The target is an 8-oxo-dGTP diphosphatase from Desulfovibrionaceae: MLHHNEYTNPLNVVCGILWRNERFLATQRPVNQSHAGYWEFPGGKVELGETLHIALKRELKEELGTTIFSPTFYCKINHNYGVTPLLIHFFQITVFEGEPTPLEGQTLSWITPKEANNLQFLEADKFLLQQLQQR

The starting binder is a nanobody: QVQLQESGGGLVQAGGSLRLSCAASGRTSSIIQMAWFRQTPGKEREFVAAISMYSSNTLYADSVKGRLTISRGNAKNTVSLQMNVLKPDDTAVYYCAANTDPHVPIYDYWGQGTQVTVSS

Modelled complex:
């Protein structure tokens, strides 16, 4: 029996924490997406052959039309979604060009970590939000 | 952007076997995991089995454990459900589903379904 070992794990995901002063950019899923109305961080899967930074740049350009510079690692979260192990890498970004634009139908909001308590975020983001509130 | 097509359903006597297949097409590189669900009239869809496209981990509903087996098919982007020792209670429309959202473990693409009928 041959294994699927080219994909043995984990699936890497990158997310960006875009800062503007003391506010970060949160995105709200549109009404026709699963978990519609939930808030999250922009990002997505690392594709085969990409570094984390390359994937982050691609995802933020695709989703927001924004070019980012000098992202810095913040934290990573191990998580199992159903049967697939995930490793989610969060990067902080304070230097970017191009006003973030909702290119995928999402709603954008600049919020403080404190204000995030009043919004419904994806479960996977709750640990990150706790960390941001301690800074 | 992902299409799923089930095949292999049909009529079988209790105690018999069937093998369902699901072929994915379109942007199949986006698929993280695939699953089988089933539905009888008047009930909600129930989870049957899932398999990761990344780790080959599997998960089964308790009601089917040991009798039904999900596996990767011989063709790329194909999964199979081997169904053994079938019971009349296994009669349902079987749906293939795919998860492509890396942020939530839900199934965002579904096939049309294939009928499995188990006669006593």
């Amino acid at each position: 029996m041959l294994h699927h070992n080219e994909y043995t794990n984990p699936l890497n995901v990158v997310c960006g924490i875009l800062w503007r002063n003391e506010r970060f950019l949160a995105t709200q899923r549109p009404v026709n997406q699963s978990h519609a109305g939930y808030w999250e961080f922009p990002g997505g899967k690392v594709e085969l052959g990409e570094t984390l930074h390359i994937a982050l740049k691609r995802e933020l350009k695709e989703e927001l039309g924004t070019t980012i510079f000098s992202p810095t690692f913040y934290c990573k979260i191990n998580h199992n979604y159903g049967v697939t192990p995930l490793l989610i890498h969060f990067f902080q970004i304070t230097v970017f060009e191009g006003e973030p634009t909702p290119l995928e139908g999402q709603t954008l909001s600049w919020i403080t970590p404190k204000e995030a308590n009043n919004l419904q975020f994806l479960e996977a983001d709750k640990f990150l939000l706790q960390q941001l509130q301690q800074r | 952007q992902v299409q799923l097509q089930e095949s292999g359903g049909g009529l079988v006597q209790a105690g018999g076997s069937l093998r369902l297949s699901c072929a994915a097409s379109g942007r199949t590189s986006s698929i993280i995991q695939m699953a089988w669900f089933r539905q009888t009239p008047g009930k909600e869809r129930e989870f049957v089995a899932a398999i990761s496209m990344y780790s080959s981990n599997t998960l089964y509903a308790d009601s089917v454990k040991g009798r039904l087996t999900i596996s990767r098919g011989n063709a790329k982007n194909t999964v199979s459900l081997q169904m053994n020792v079938l019971k009349p209670d296994d009669t349902a429309v079987y749906y293939c589903a795919a998860n492509t959202d890396p942020h939530v473990p839900i199934y965002d693409y579904w096939g049309q379904g294939t009928q499995v009928t188990v006669s006593s």

The site combines strands with several loops. The binder's CDR1 and CDR2 gather around the target loop running from Tyr81 to Pro85, while CDR3 reaches toward the target's Arg29, Ser34, His35 and Leu122. Residues are numbered sequentially along each chain, without an antibody numbering scheme. All structures and binding changes here come from a computational model, and none is measured. Each round modifies the working design, meaning the best one so far.

Introducing Asn57Gly into the binder's CDR2 leaves its predicted affinity about unchanged. Asn57 rests against the target's Val83 and hydrogen-bonds to its backbone, whereas glycine only grazes that residue. The bond seems dispensable, but with nothing gained, the working design keeps asparagine.

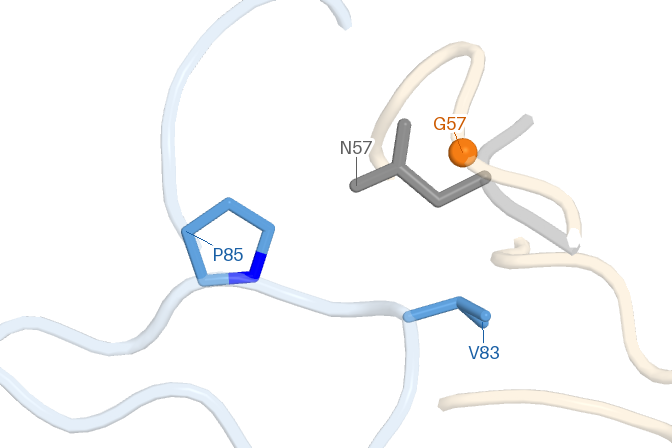
Asn57Gly near the target's Val83 and Pro85, with the old side chain in gray, the new in orange and target residues in blue. Throughout, dashed lines are the polar contacts of just the one model drawn; the text counts only contacts that most of the models share.

The thing to know about Ser55Arg, also in CDR2, is that it greatly weakens the predicted interaction. Serine sits against the target's Asn9, and with arginine the model cannot place the binder reliably. A long, charged side chain may simply not fit there. Serine stays.

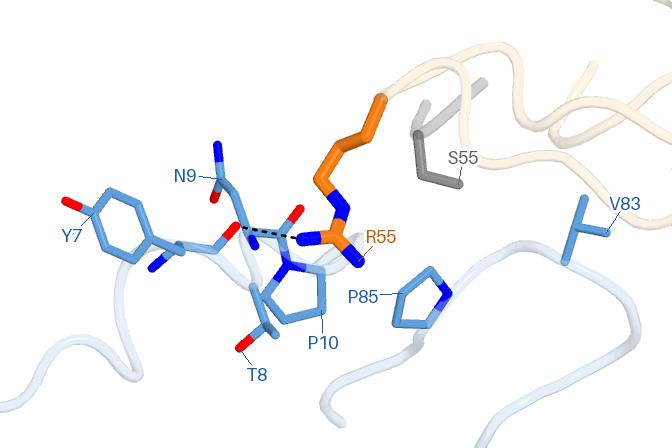
Ser55Arg with the target's Tyr7, Asn9 and Pro10.

With Tyr54His in CDR2 and Val104Phe in CDR3, the binder is expected to bind far less tightly. Tyr54 lies against the target's Tyr7, Leu11 and Thr84, and Val104 against His35 and Leu122. The variant has no dependable pose. Histidine offers less nonpolar surface and phenylalanine needs more room, so either could be responsible. Both are dropped.

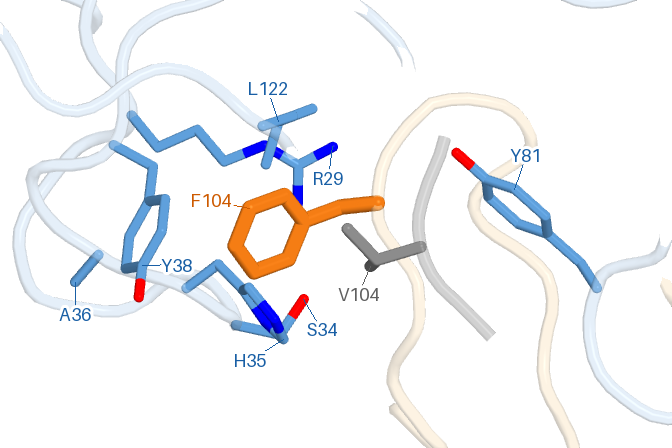
Val104Phe, laid onto the earlier design's pose, near the target's His35 and Leu122.

Computed against the working design, Asn57Met is negative for binding. Methionine gives up the hydrogen bond and contact with the target's Val83 and leans on Pro85 instead. Elsewhere, the binder's Ile32 loses touch with the target's Lys45. Since glycine sheds the same bond harmlessly, that loss alone is an unlikely cause. The swap is discarded.

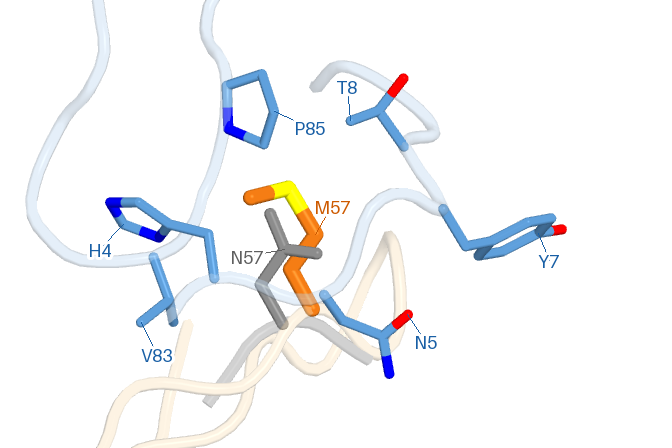
Asn57Met beside the target's Val83 and Pro85.

Carrying Gln33Glu in CDR1, the binder is predicted to bind like the working design. Glutamine hydrogen-bonds to the backbone of the target's Tyr81, Val83 and Thr84, and to the Thr84 side chain. Glutamate keeps all but the Tyr81 bond and adds contact with Gly82, while the binder's Ala50 slips off Val83. This loop apparently tolerates an acidic partner, though Gln33 remains for the next round.

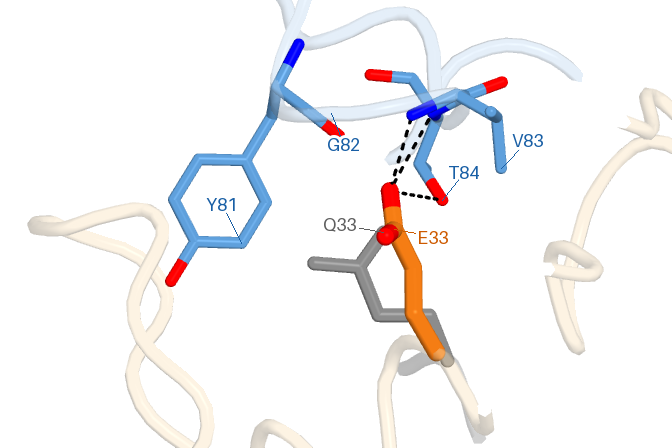
Gln33Glu against the target's Tyr81, Gly82, Val83 and Thr84.

Introducing Ser52Thr in CDR2 and Pro102Tyr in CDR3 sharply decreases predicted affinity. Ser52 nestles against the target's Val83 and Thr84, hydrogen-bonding to the latter, and Pro102 touches Lys45. No trustworthy pose emerges for the variant. Both swaps add bulk, so crowding is plausible, but their effects cannot be separated. Neither is kept.

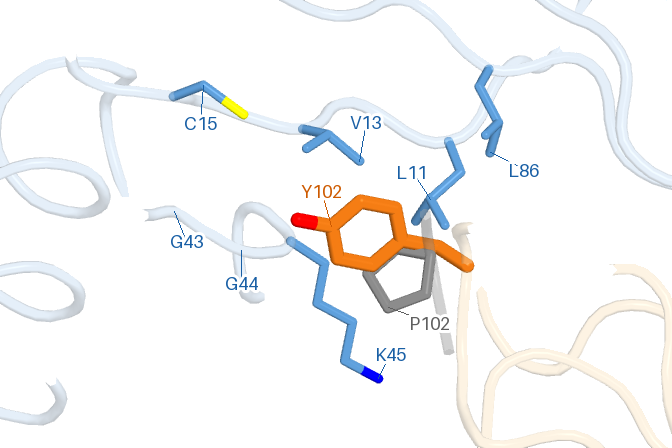
Pro102Tyr among the target's Leu11, Val13 and Lys45.

The thing to know about Ile32Phe in CDR1, paired with Ile106Val in CDR3, is that the computed interaction hardly moves. Phenylalanine preserves isoleucine's contacts with the target's Leu11 and Thr84, but loses Lys45 and the backbone hydrogen bond to Thr84. At 106, the shorter valine merely brushes Ser34 and His35, where isoleucine sat against Ser34. These positions seem to have some slack, and both isoleucines stay.

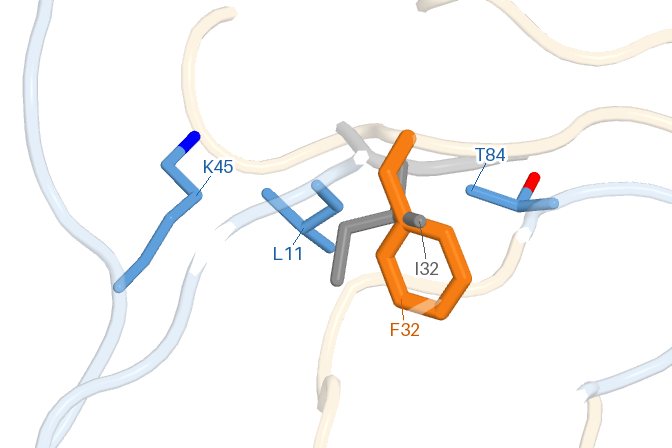
Ile32Phe with the target's Leu11, Lys45 and Thr84.

With Asn57Ala, the binder appears in the model to bind less tightly. Alanine cannot make asparagine's bond to the target's Val83 and only skims Leu2, Glu6 and Val83. The binder's Ile32 again leaves Lys45. The contacts do not clearly explain why glycine is tolerated when alanine and methionine are not, though asparagine and glycine both adopt backbone shapes that other residues find awkward. Asn57 stays.

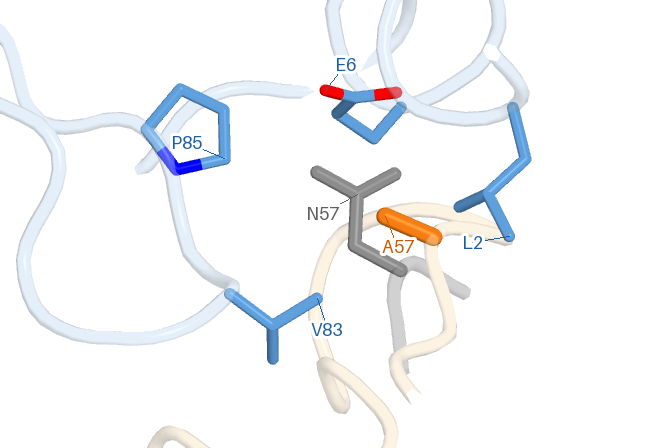
Asn57Ala near the target's Leu2, Glu6 and Val83.

Computed against the working design, Asp101Tyr in CDR3 is strongly negative for binding. Aspartate forms a salt bridge with the target's Arg29 and a hydrogen bond with Ser34. With tyrosine, the model finds no convincing arrangement. Replacing a compact charge partner with a large neutral ring probably removes an anchor, so aspartate is retained.

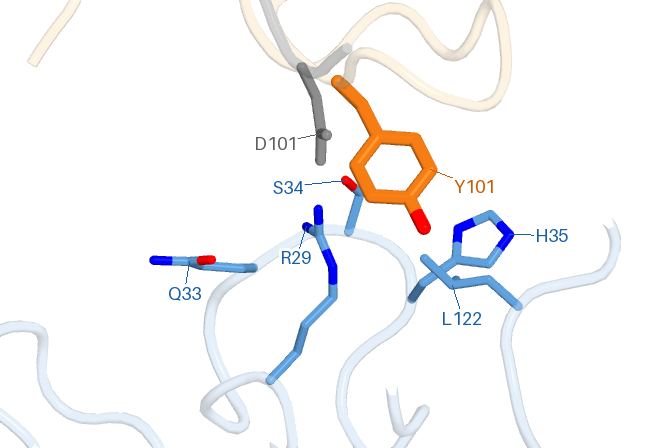
Asp101Tyr facing the target's Arg29 and Ser34.

Carrying His103Arg in CDR3, the binder is predicted to bind better than the working design. Histidine touches the target's Leu122 and makes a backbone hydrogen bond to Tyr81. Arginine keeps both and adds salt bridges to Glu40 and Asp125. Its length and positive charge seem well matched to these acidic residues, and it joins the working design.

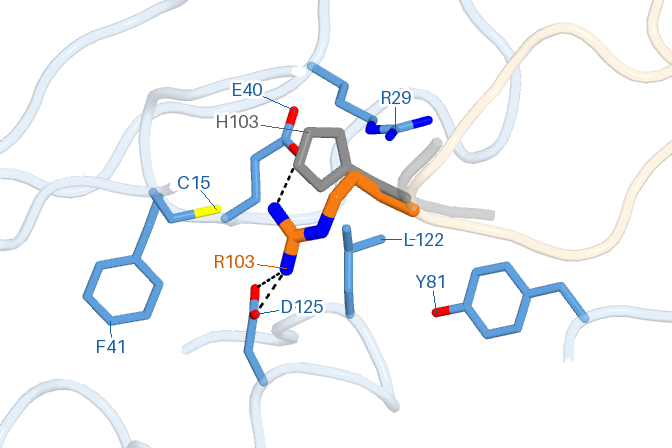
His103Arg with the target's Glu40, Tyr81, Leu122 and Asp125.

Introducing Pro105Tyr, also in CDR3, increases predicted affinity. Proline contacts the target's Tyr81, while tyrosine covers both Tyr81 and Gly82. The binder's Arg103 also gains contact with the target's Cys15, although Ile32 loses Lys45. A broad ring probably suits the surface that glycine leaves exposed. Tyr105 is carried forward alongside Arg103.

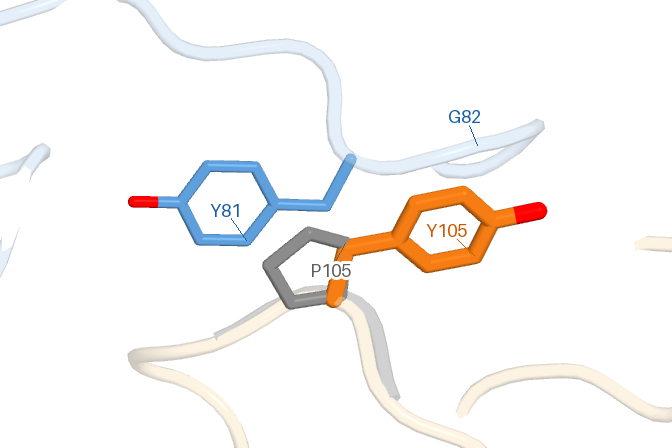
Pro105Tyr against the target's Tyr81 and Gly82.

The thing to know about Arg103Asn is that it greatly weakens the modelled interaction. Asparagine retains the contact with the target's Leu122 and the backbone bond to Tyr81, and hydrogen-bonds to Glu40. Gone are the salt bridges to Glu40 and Asp125, the Cys15 contact and a bond to the Phe41 backbone. Together with the histidine result, this suggests that reach and charge matter more than polarity alone. Arginine stays.

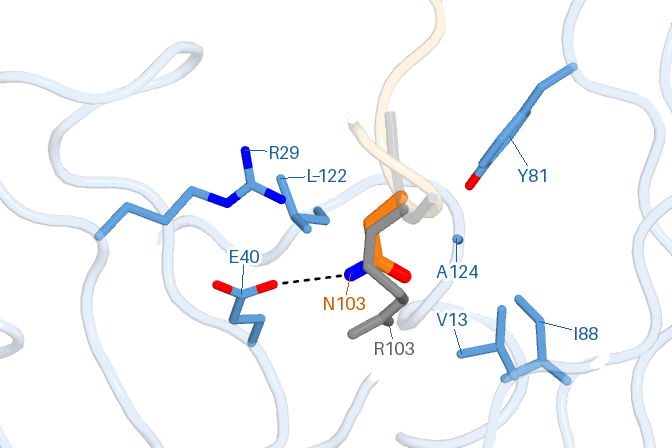
Arg103Asn near the target's Glu40, Tyr81 and Leu122.

With Gln33Arg and the CDR2 swap Thr58His, the binder is expected to bind less tightly. Arg33 touches the target's Tyr81 and Val83 and still bonds to the Tyr81 backbone, but loses glutamine's bonds to Val83 and Thr84. The binder's Ile32, Ser52 and Tyr54 also lose interactions with Thr84. Position 58 stays peripheral, with threonine just reaching Val83 and histidine also grazing Met1 and His3. Arginine's inability to accept hydrogen bonds is a likely culprit, though the pairing leaves that unproven. Both are dropped.

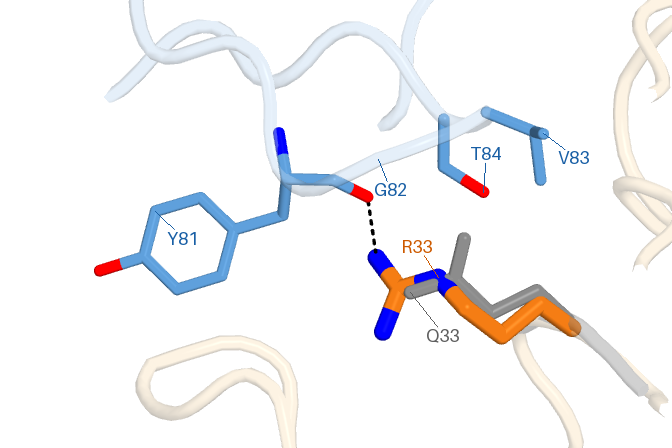
Gln33Arg beside the target's Tyr81, Val83 and Thr84.

Computed against the working design, Ile32Asn is flat for binding. Asparagine keeps the Leu11 contact and the backbone bond to Thr84, and adds hydrogen bonds to the target's Lys45 and Tyr81. The binder's Asn99 and Asp101 also gain bonds to Tyr81. Meanwhile, its Ser29 loses a backbone bond to Lys45, and Arg103 loses its Cys15 contact and backbone bond to Tyr81. Gains and losses seem to cancel, and isoleucine remains.

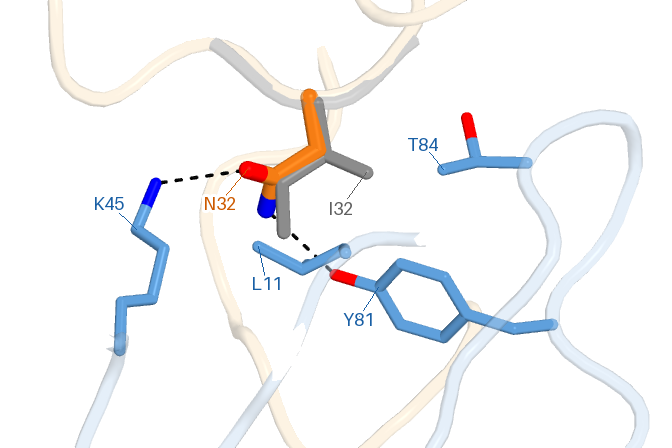
Ile32Asn among the target's Leu11, Lys45, Tyr81 and Thr84.

Carrying Gln33Asp and Pro102Val, the binder is predicted to bind better than the working design. Aspartate holds on to the hydrogen bonds with the target's Val83 and Thr84, giving up the one to Tyr81. Valine trades proline's Lys45 contact for nonpolar Val13, and the binder's Arg103 loses its backbone bond to Tyr81. A short acceptor at 33 and a small hydrophobic group at 102 both make chemical sense, but neither can take the credit alone. Both enter the working design.

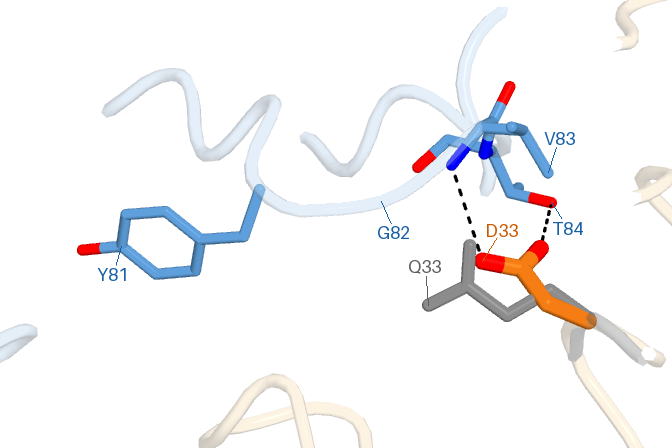
Gln33Asp at the target's loop from Tyr81 to Thr84.

Introducing Tyr54Glu and Val104Pro sharply decreases predicted affinity. Tyr54 now lies against the target's Leu11 and Thr84 and hydrogen-bonds to Lys45, whereas glutamate scarcely reaches them. Proline keeps valine's His35 and Leu122 contacts and adds Arg29. The binder's Tyr105 gains interactions with Thr84 and Leu86, but its Ser29, Ile32 and Asp33 lose hydrogen bonds to Lys45, Thr84 and Val83, respectively. The missing ring or a stiffer CDR3 could be shifting the fit. Neither swap is kept.

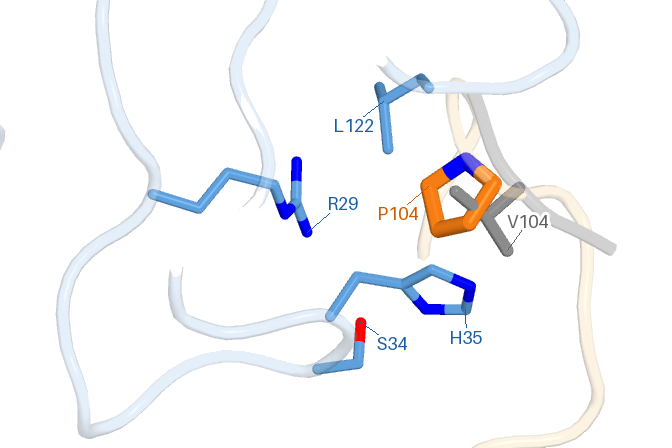
Val104Pro with the target's Arg29, His35 and Leu122.

The best design overall carries Gln33Asp, Pro102Val, His103Arg and Pro105Tyr. It is predicted to bind far better than the starting nanobody, with a confidently modelled interface.

Its sequence is: QVQLQESGGGLVQAGGSLRLSCAASGRTSSIIDMAWFRQTPGKEREFVAAISMYSSNTLYADSVKGRLTISRGNAKNTVSLQMNVLKPDDTAVYYCAANTDVRVYIYDYWGQGTQVTVSS

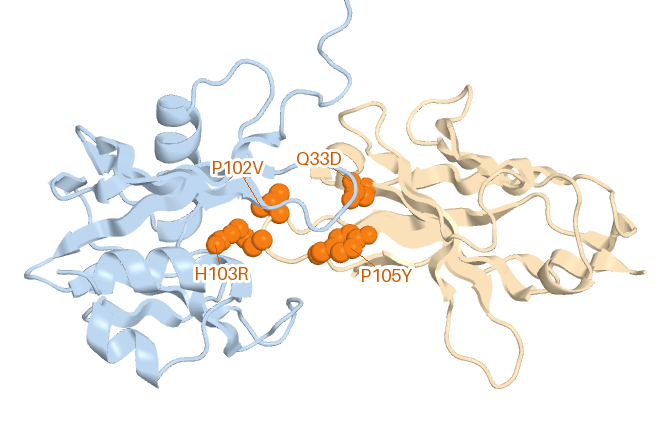
The final complex, with the target in pale blue, the binder in pale orange and side chains that differ from the start as orange spheres.

So what does this target want? The predictions most clearly favor complementary charges in CDR3: a long, positive arginine at 103 for the target's Glu40 and Asp125, and aspartate at 101 for its Arg29. They also favor tyrosine at 105 to cover the target's Tyr81 and Gly82. For the target's Val83 and Thr84, they favor a hydrogen-bond acceptor at binder position 33, with the best design pairing aspartate there with valine at 102 against the target's Val13. That design also keeps Ser52, Tyr54, Asn57 and Val104, while position 32 looks more forgiving.

The predictions argue against arginine at 55, tyrosine at 101, asparagine at 103, and alanine or methionine at 57. Arginine at 33, extra bulk at 52, tyrosine at 102, and replacing Tyr54 or Val104 also look risky, though those warnings come only from paired swaps.